# Reading a nanobody interface on an Actinomycetes DUF4440 protein

Target, a DUF4440 domain-containing protein from Actinomycetes: MPDRHSDEQHILSLEDLRYEAVLSSDFDAFAELCHEELVYAHSNGERDDLRGYVDKCRQGVYVYHRIDHPVDQVKILGDIALVLGEMQAELTIRGTRTELDNSALAVWIRVGTSWKLLAYQPTPKPVKAALGQRGPTASAGSTP

Starting nanobody (VHH): EVQLVESGGGLVQAGGSLRLSCVASGIILEMGIMAWYRQPPGNERDWVATIHHKLADYADSVKGRFTVSRDNAKNTLYLQMNSLEPEDTATYYCWDQSLEIWGQGTLVTVSS

In silico complex, binder last:
Amino acid sequence: MPDRHSDEQHILSLEDLRYEAVLSSDFDAFAELCHEELVYAHSNGERDDLRGYVDKCRQGVYVYHRIDHPVDQVKILGDIALVLGEMQAELTIRGTRTELDNSALAVWIRVGTSWKLLAYQPTPKPVKAALGQRGPTASAGSTP
Amino acid sequence: EVQLVESGGGLVQAGGSLRLSCVASGIILEMGIMAWYRQPPGNERDWVATIHHKLADYADSVKGRFTVSRDNAKNTLYLQMNSLEPEDTATYYCWDQSLEIWGQGTLVTVSS
């Protein structure tokens, strides 16, 4: 059996593989890494289940060009692994090129002998505001 | 009962290449997660590479030099090792996640 570092190394390889799966458009590989009860959150506050996220990717709603996902910490507690890190990406959303700069939590759960992605929650990092640009109407809401 | 049998190890000079094979003797999860680990003499077993479908990931120490692949028709996992260094000397083990089984290992010795 591998030592205790091997479980962490395995989780890190699974994180690499799930991101590589969406980058290379191998959505069957992505889905097989996921638990059927996956909750995939987006930085705009919406959530997809596994089928919803994969369908959007297959339809070209999200097209990833680059993903950097450095890991700050892996915490393994029994059958649960928490991966704390960053997600920085260049992608096209509905035909518009954009960038993401998120902190990220991924939750993996062990089912039998396999680890499965159970939840993903990004949090957008603040964008620096331009200094000196303030208007009295700036507090008006935007569209949903 | 499924067994994994590694082969292809041996003595090679630094800068050389070897290809390791891991043959499964029974039913394994098709396209499932398999990995290579290695145990240097007197040390703990370390992760080398993982494959899932055609996607692969590697330890930093072997990136660009090692390639993991598989042939599902032959029930065989491969590790192509190029630009070998003395630090790659180890017993190499194949592992299958779904069955939680290891092979018996194949020794690779890289001489300077």

The site covers a helical stretch of the target from H5 to L33, plus a strand and loop patch formed by R110, T113, S114 and W115. The binder meets the helices mainly with its framework and CDR2, while CDR3 reaches target H10 and the second patch. Numbering runs sequentially along each chain, without an antibody scheme.

Nothing here is measured: both the structures and the binding effects come from computational prediction. Each round makes replacements in the template, meaning the best design so far.

## Round 1: H52N+H53Y

Against the starting template, H52N+H53Y loses on predicted binding by a wide margin. Binder H52 originally rests on target A29, E32 and L33 and hydrogen-bonds to the A29 backbone, while binder H53 hydrogen-bonds to target E32. The variant has no reliable docked structure, so its contacts are unknown. Neither replacement can be blamed individually, and both are dropped.

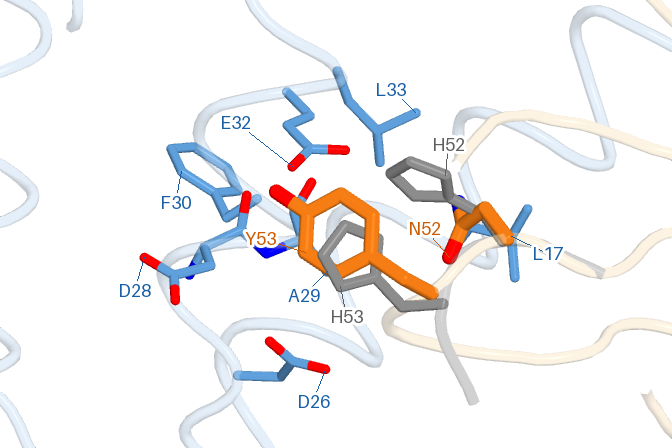
H52N+H53Y laid onto the earlier pose near target A29, E32 and L33, with old side chains gray, new ones orange and target residues blue. Here and below, any dashes link polar atoms that lie close in one sampled model; only those that persist from model to model count as bonds in the text.

## Round 2: Q97E

The binder is changed by Q97E, and a large enhancement of binding is predicted. In CDR3, Q97 already hydrogen-bonds to target H10 and S114, and through its backbone to T113. Glutamate keeps these bonds, packs against H10 and adds a bond to the target W115 backbone. Binder T50 also gains a hydrogen bond to target S13.

Glutamate is nearly the same shape as glutamine, but both of its terminal atoms accept hydrogen bonds, which plausibly suits this cluster of donors. Q97E enters the template.

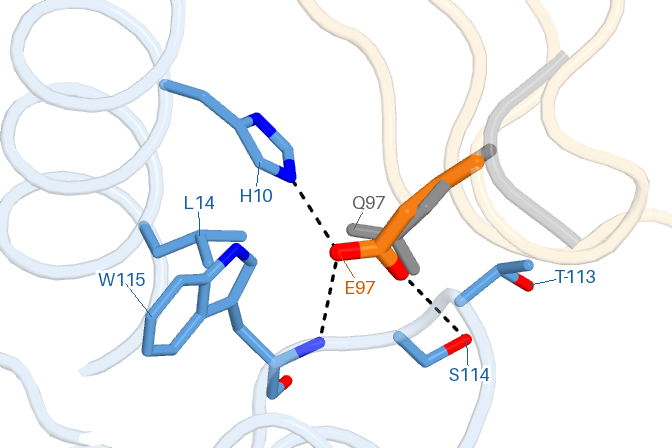
Q97E beside target H10, T113, S114 and W115.

## Round 3: H52F+H53K

Relative to the template, H52F+H53K is predicted to bind better. Binder F52 gives up the hydrogen bond to target A29 but still covers A29, E32 and L33, a partly nonpolar surface suited to a phenyl ring. Binder K53 turns the hydrogen bond with target E32 into a salt bridge. Either could drive the gain, and both are carried forward.

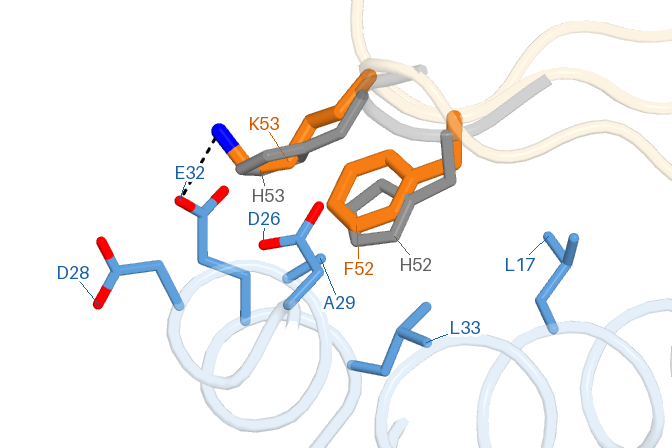
H52F+H53K with target A29, E32 and L33.

## Round 4: K53N

Should the binder carry K53N, its affinity is expected to fall. Asparagine still hydrogen-bonds to target E32, but the salt bridge and the packing on A29 and E32 disappear. This single replacement suggests that lysine's charge and reach both help. K53 stays.

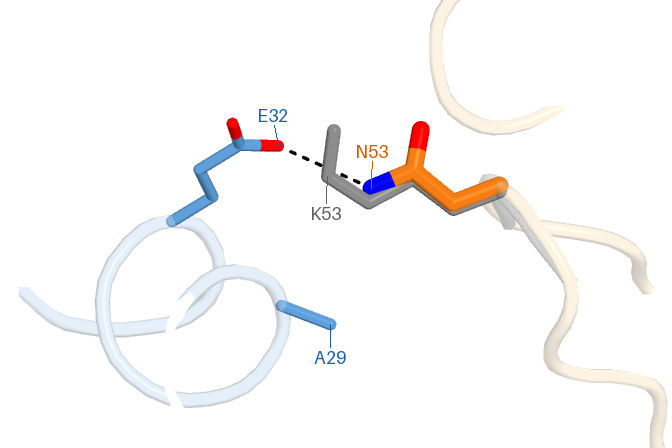
K53N next to target A29 and E32.

## Round 5: F52Y+L55Q

F52Y+L55Q loses heavily to the template on computed binding. Binder F52 sits against target L33 and its neighbours, and binder L55 against target E20 and A21. Both replacements put polar groups into these packing contacts, which may be costly, but no trustworthy pose emerges to confirm it. The template is unchanged.

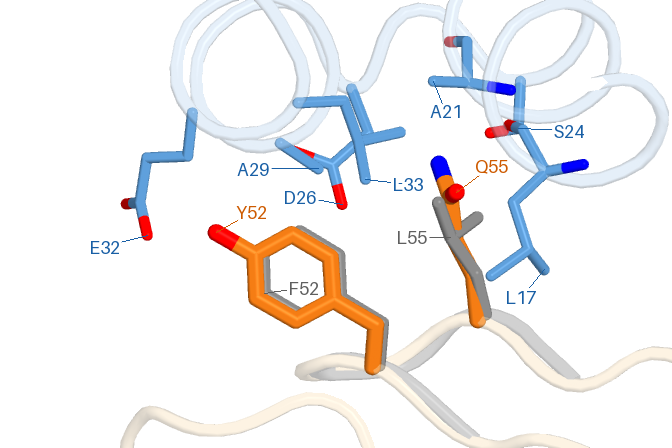
F52Y+L55Q laid onto the earlier pose near target A21, A29, E32 and L33.

## Round 6: L55V

With L55V, the predicted result is a severe impairment of binding. Again the model cannot place the binder convincingly. Valine is still hydrophobic, but it is shorter and branches closer to the backbone, so I infer that leucine's shape matters for reaching target E20 and A21. L55 stays.

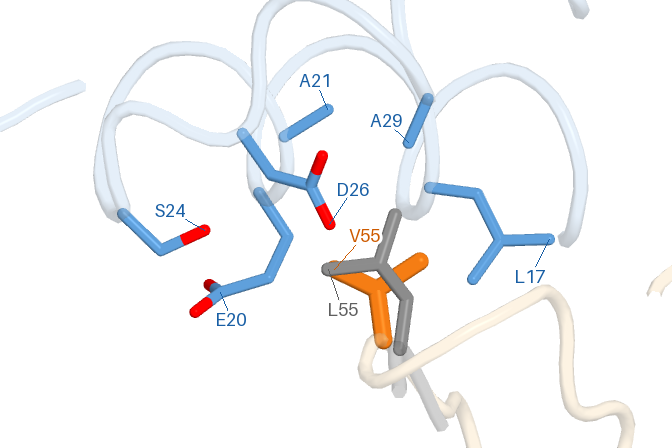
L55V facing target L17, E20 and A21.

## Round 7: E100T

E100T is expected to bind about the same as the template. Threonine loses the salt bridge to target R110 and keeps the packing on T113, while binder E44 picks up contact with target H5. The bridge seems to contribute little, perhaps because water competes for both charges. The tie leaves E100 in place.

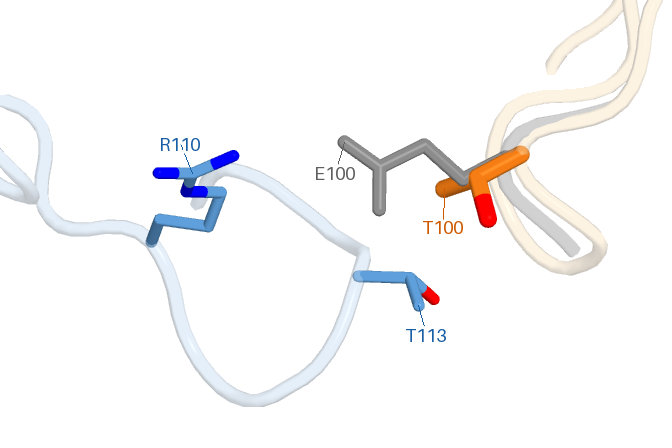
E100T near target R110 and T113.

## Round 8: E30A+D57S

Given E30A+D57S, the binder's predicted affinity rises. Binder D57 holds a negative charge close to target D16, and serine replaces that repulsion with a hydrogen bond. Binder position 30, in CDR1, makes no consistent target contact as either residue.

The contacts point to D57S, though E30A also removes negative charge and the two effects are not separated. Both join the template.

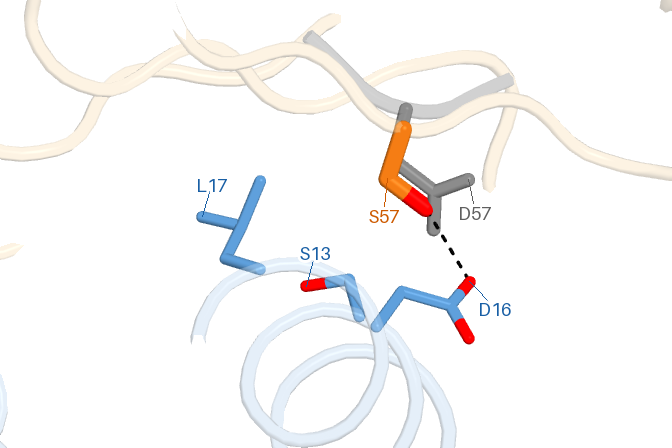
D57S with target S13, D16 and L17.

## Round 9: L55M+S57D

Against the template, L55M+S57D loses on modelled binding. Binder M55 keeps contact with target E20 and A21 and extends to L17. Binder D57, however, gives up the hydrogen bond to target D16 and restores the like-charge pairing. That fits the reading of round 8, although methionine may share the cost. Neither is kept.

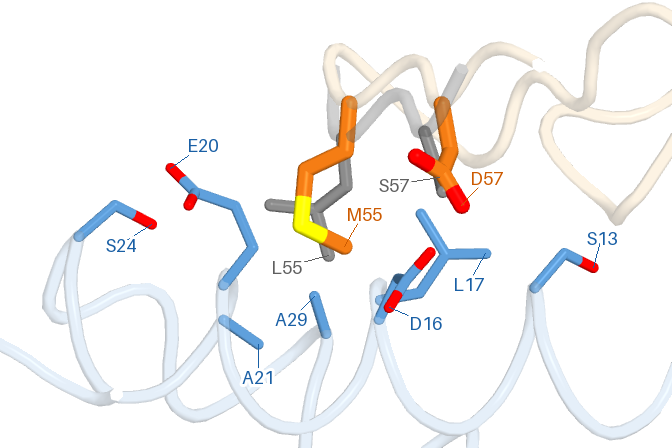
L55M+S57D near target D16, L17, E20 and A21.

## Round 10: A56T

The binder takes A56T, with no net effect predicted. Both alanine and threonine only graze target L17, so the added hydroxyl and methyl find little to do. Binder L55 gains contact with that same leucine, without evident benefit. A56 remains.

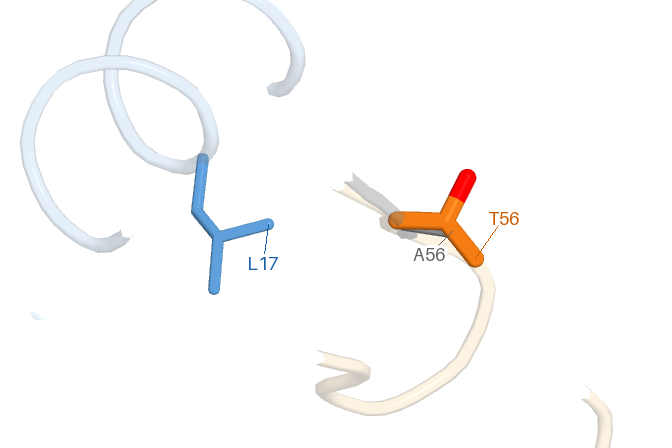
A56T beside target L17.

## Round 11: I33V+S98A

I33V+S98A is predicted to bind much as the template does. Binder I33 brushes target H10, L14 and L33, whereas valine settles against L14. Binder position 98 bonds to target T113 through its backbone, which alanine does just as serine did. Neither replacement is adopted.

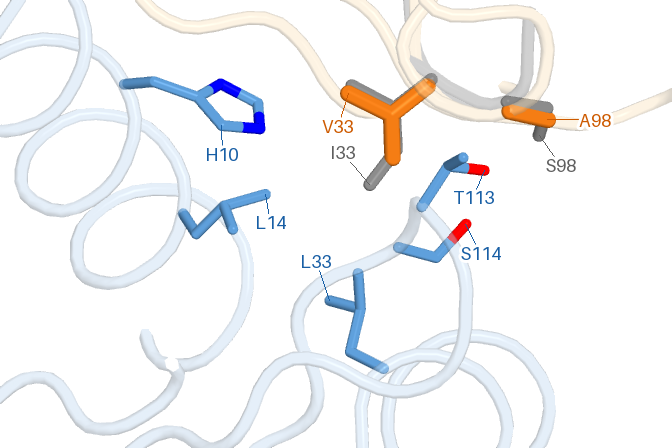
I33V+S98A with target H10, L14, L33 and T113.

## Round 12: F52Q

Should the binder carry F52Q, its affinity is predicted to drop sharply. Glutamine hydrogen-bonds to the target A29 backbone and touches A29 and L33, but no longer packs on E32. Nearby, binder K53 loses contact with target A29, and binder S57 loses its bond to target D16.

The new hydrogen bond evidently does not compensate. A flat ring, which histidine also supplies, may help seat the whole of CDR2. F52 stays.

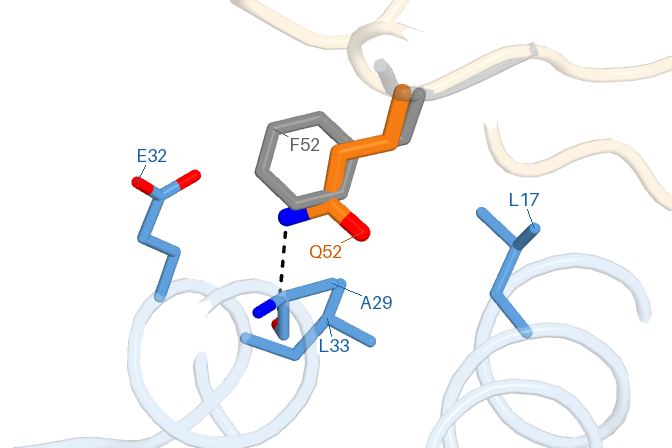
F52Q against target A29, E32 and L33.

## Round 13: S98K+E100N

S98K+E100N ties with the template on predicted binding. Binder K98 retains the backbone bond to target T113. Binder N100 loses the salt bridge to target R110 and lies against target M1 and T113. As in round 7, the bridge appears dispensable, and the template stands.

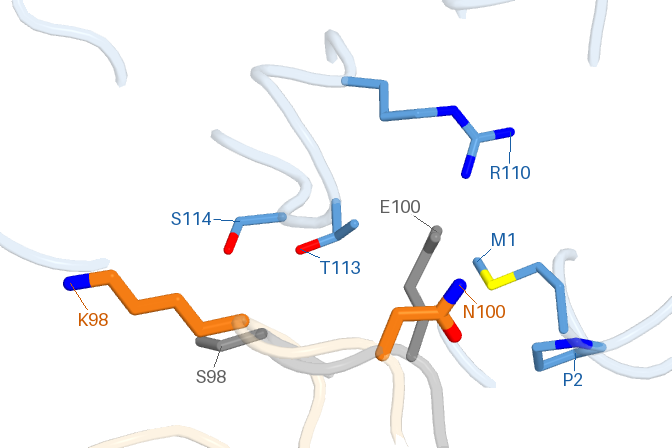
S98K+E100N near target M1, R110 and T113.

## Round 14: L55I+A56L

The binder is changed by L55I+A56L, and the model predicts a large impairment. Binder I55 touches target L17, E20 and D26 but loses A21, while the bulkier L56 only skims target D16, L17 and E20. Binder T50 also loses its hydrogen bond and packing with target S13.

Isoleucine branches near the backbone as valine does, so it may misfit for a similar reason, though A56L could contribute too. Both are discarded.

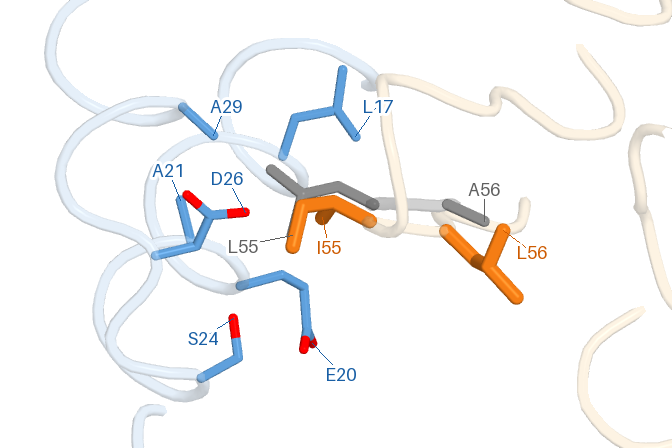
L55I+A56L with target L17, E20, A21 and D26.

## Round 15: S98A

Relative to the template, S98A is expected to bind about the same. The backbone bond to target T113 persists, so the serine hydroxyl appears unnecessary. This also suggests that I33V was roughly neutral in round 11. S98 is retained.

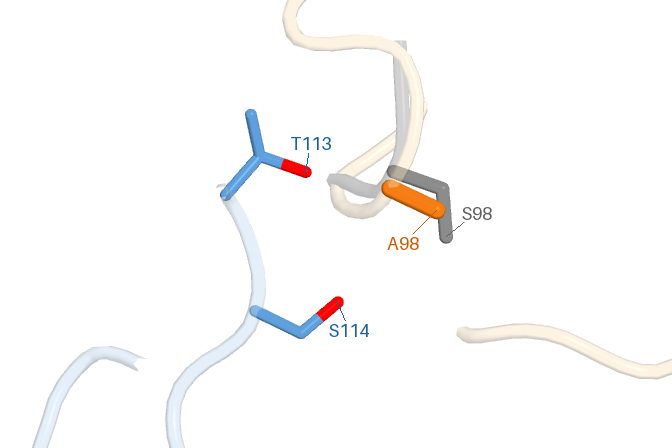
S98A beside target T113 and S114.

## The best design and what this target wants

The best design is the round 8 template, E30A+H52F+H53K+D57S+Q97E, which is predicted to bind far better than the start and has a confidently modelled interface.

Its sequence: EVQLVESGGGLVQAGGSLRLSCVASGIILAMGIMAWYRQPPGNERDWVATIFKKLASYADSVKGRFTVSRDNAKNTLYLQMNSLEPEDTATYYCWDESLEIWGQGTLVTVSS

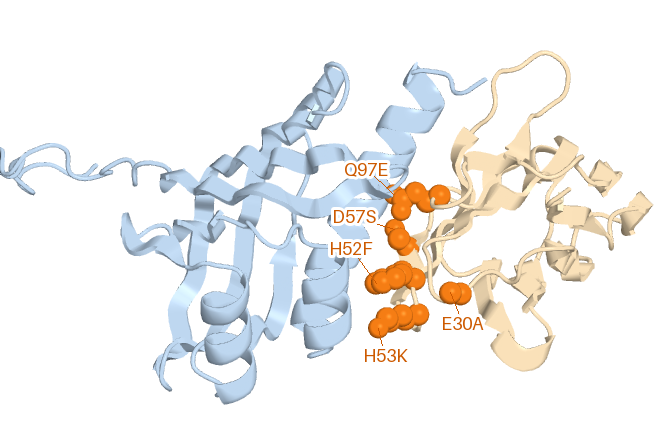
The whole final complex, with the target pale blue, the binder pale orange and side chains that differ from the start as orange spheres.

The predictions favor glutamate at binder position 97, hydrogen-bonded among target H10, S114 and the W115 backbone. This is the clearest gain from a single replacement.

In CDR2, they favor phenylalanine at 52 over target A29, E32 and L33, lysine at 53 opposite target E32, and leucine at 55 against target E20 and A21. Position 57 appears to suit a small, neutral hydrogen-bonding residue facing target D16, though that evidence comes only from paired replacements. Binder Y37, W47, T50 and W95 also contact the target's first helix, but their importance is untested.

The things to avoid are glutamine at binder 52, asparagine at 53, valine at 55 and probably aspartate at 57. Every variant that replaces L55 fares worse in the predictions, so that leucine is worth keeping. Positions 98 and 100 tolerate the replacements tried, as do 33 and 56 when the change is modest.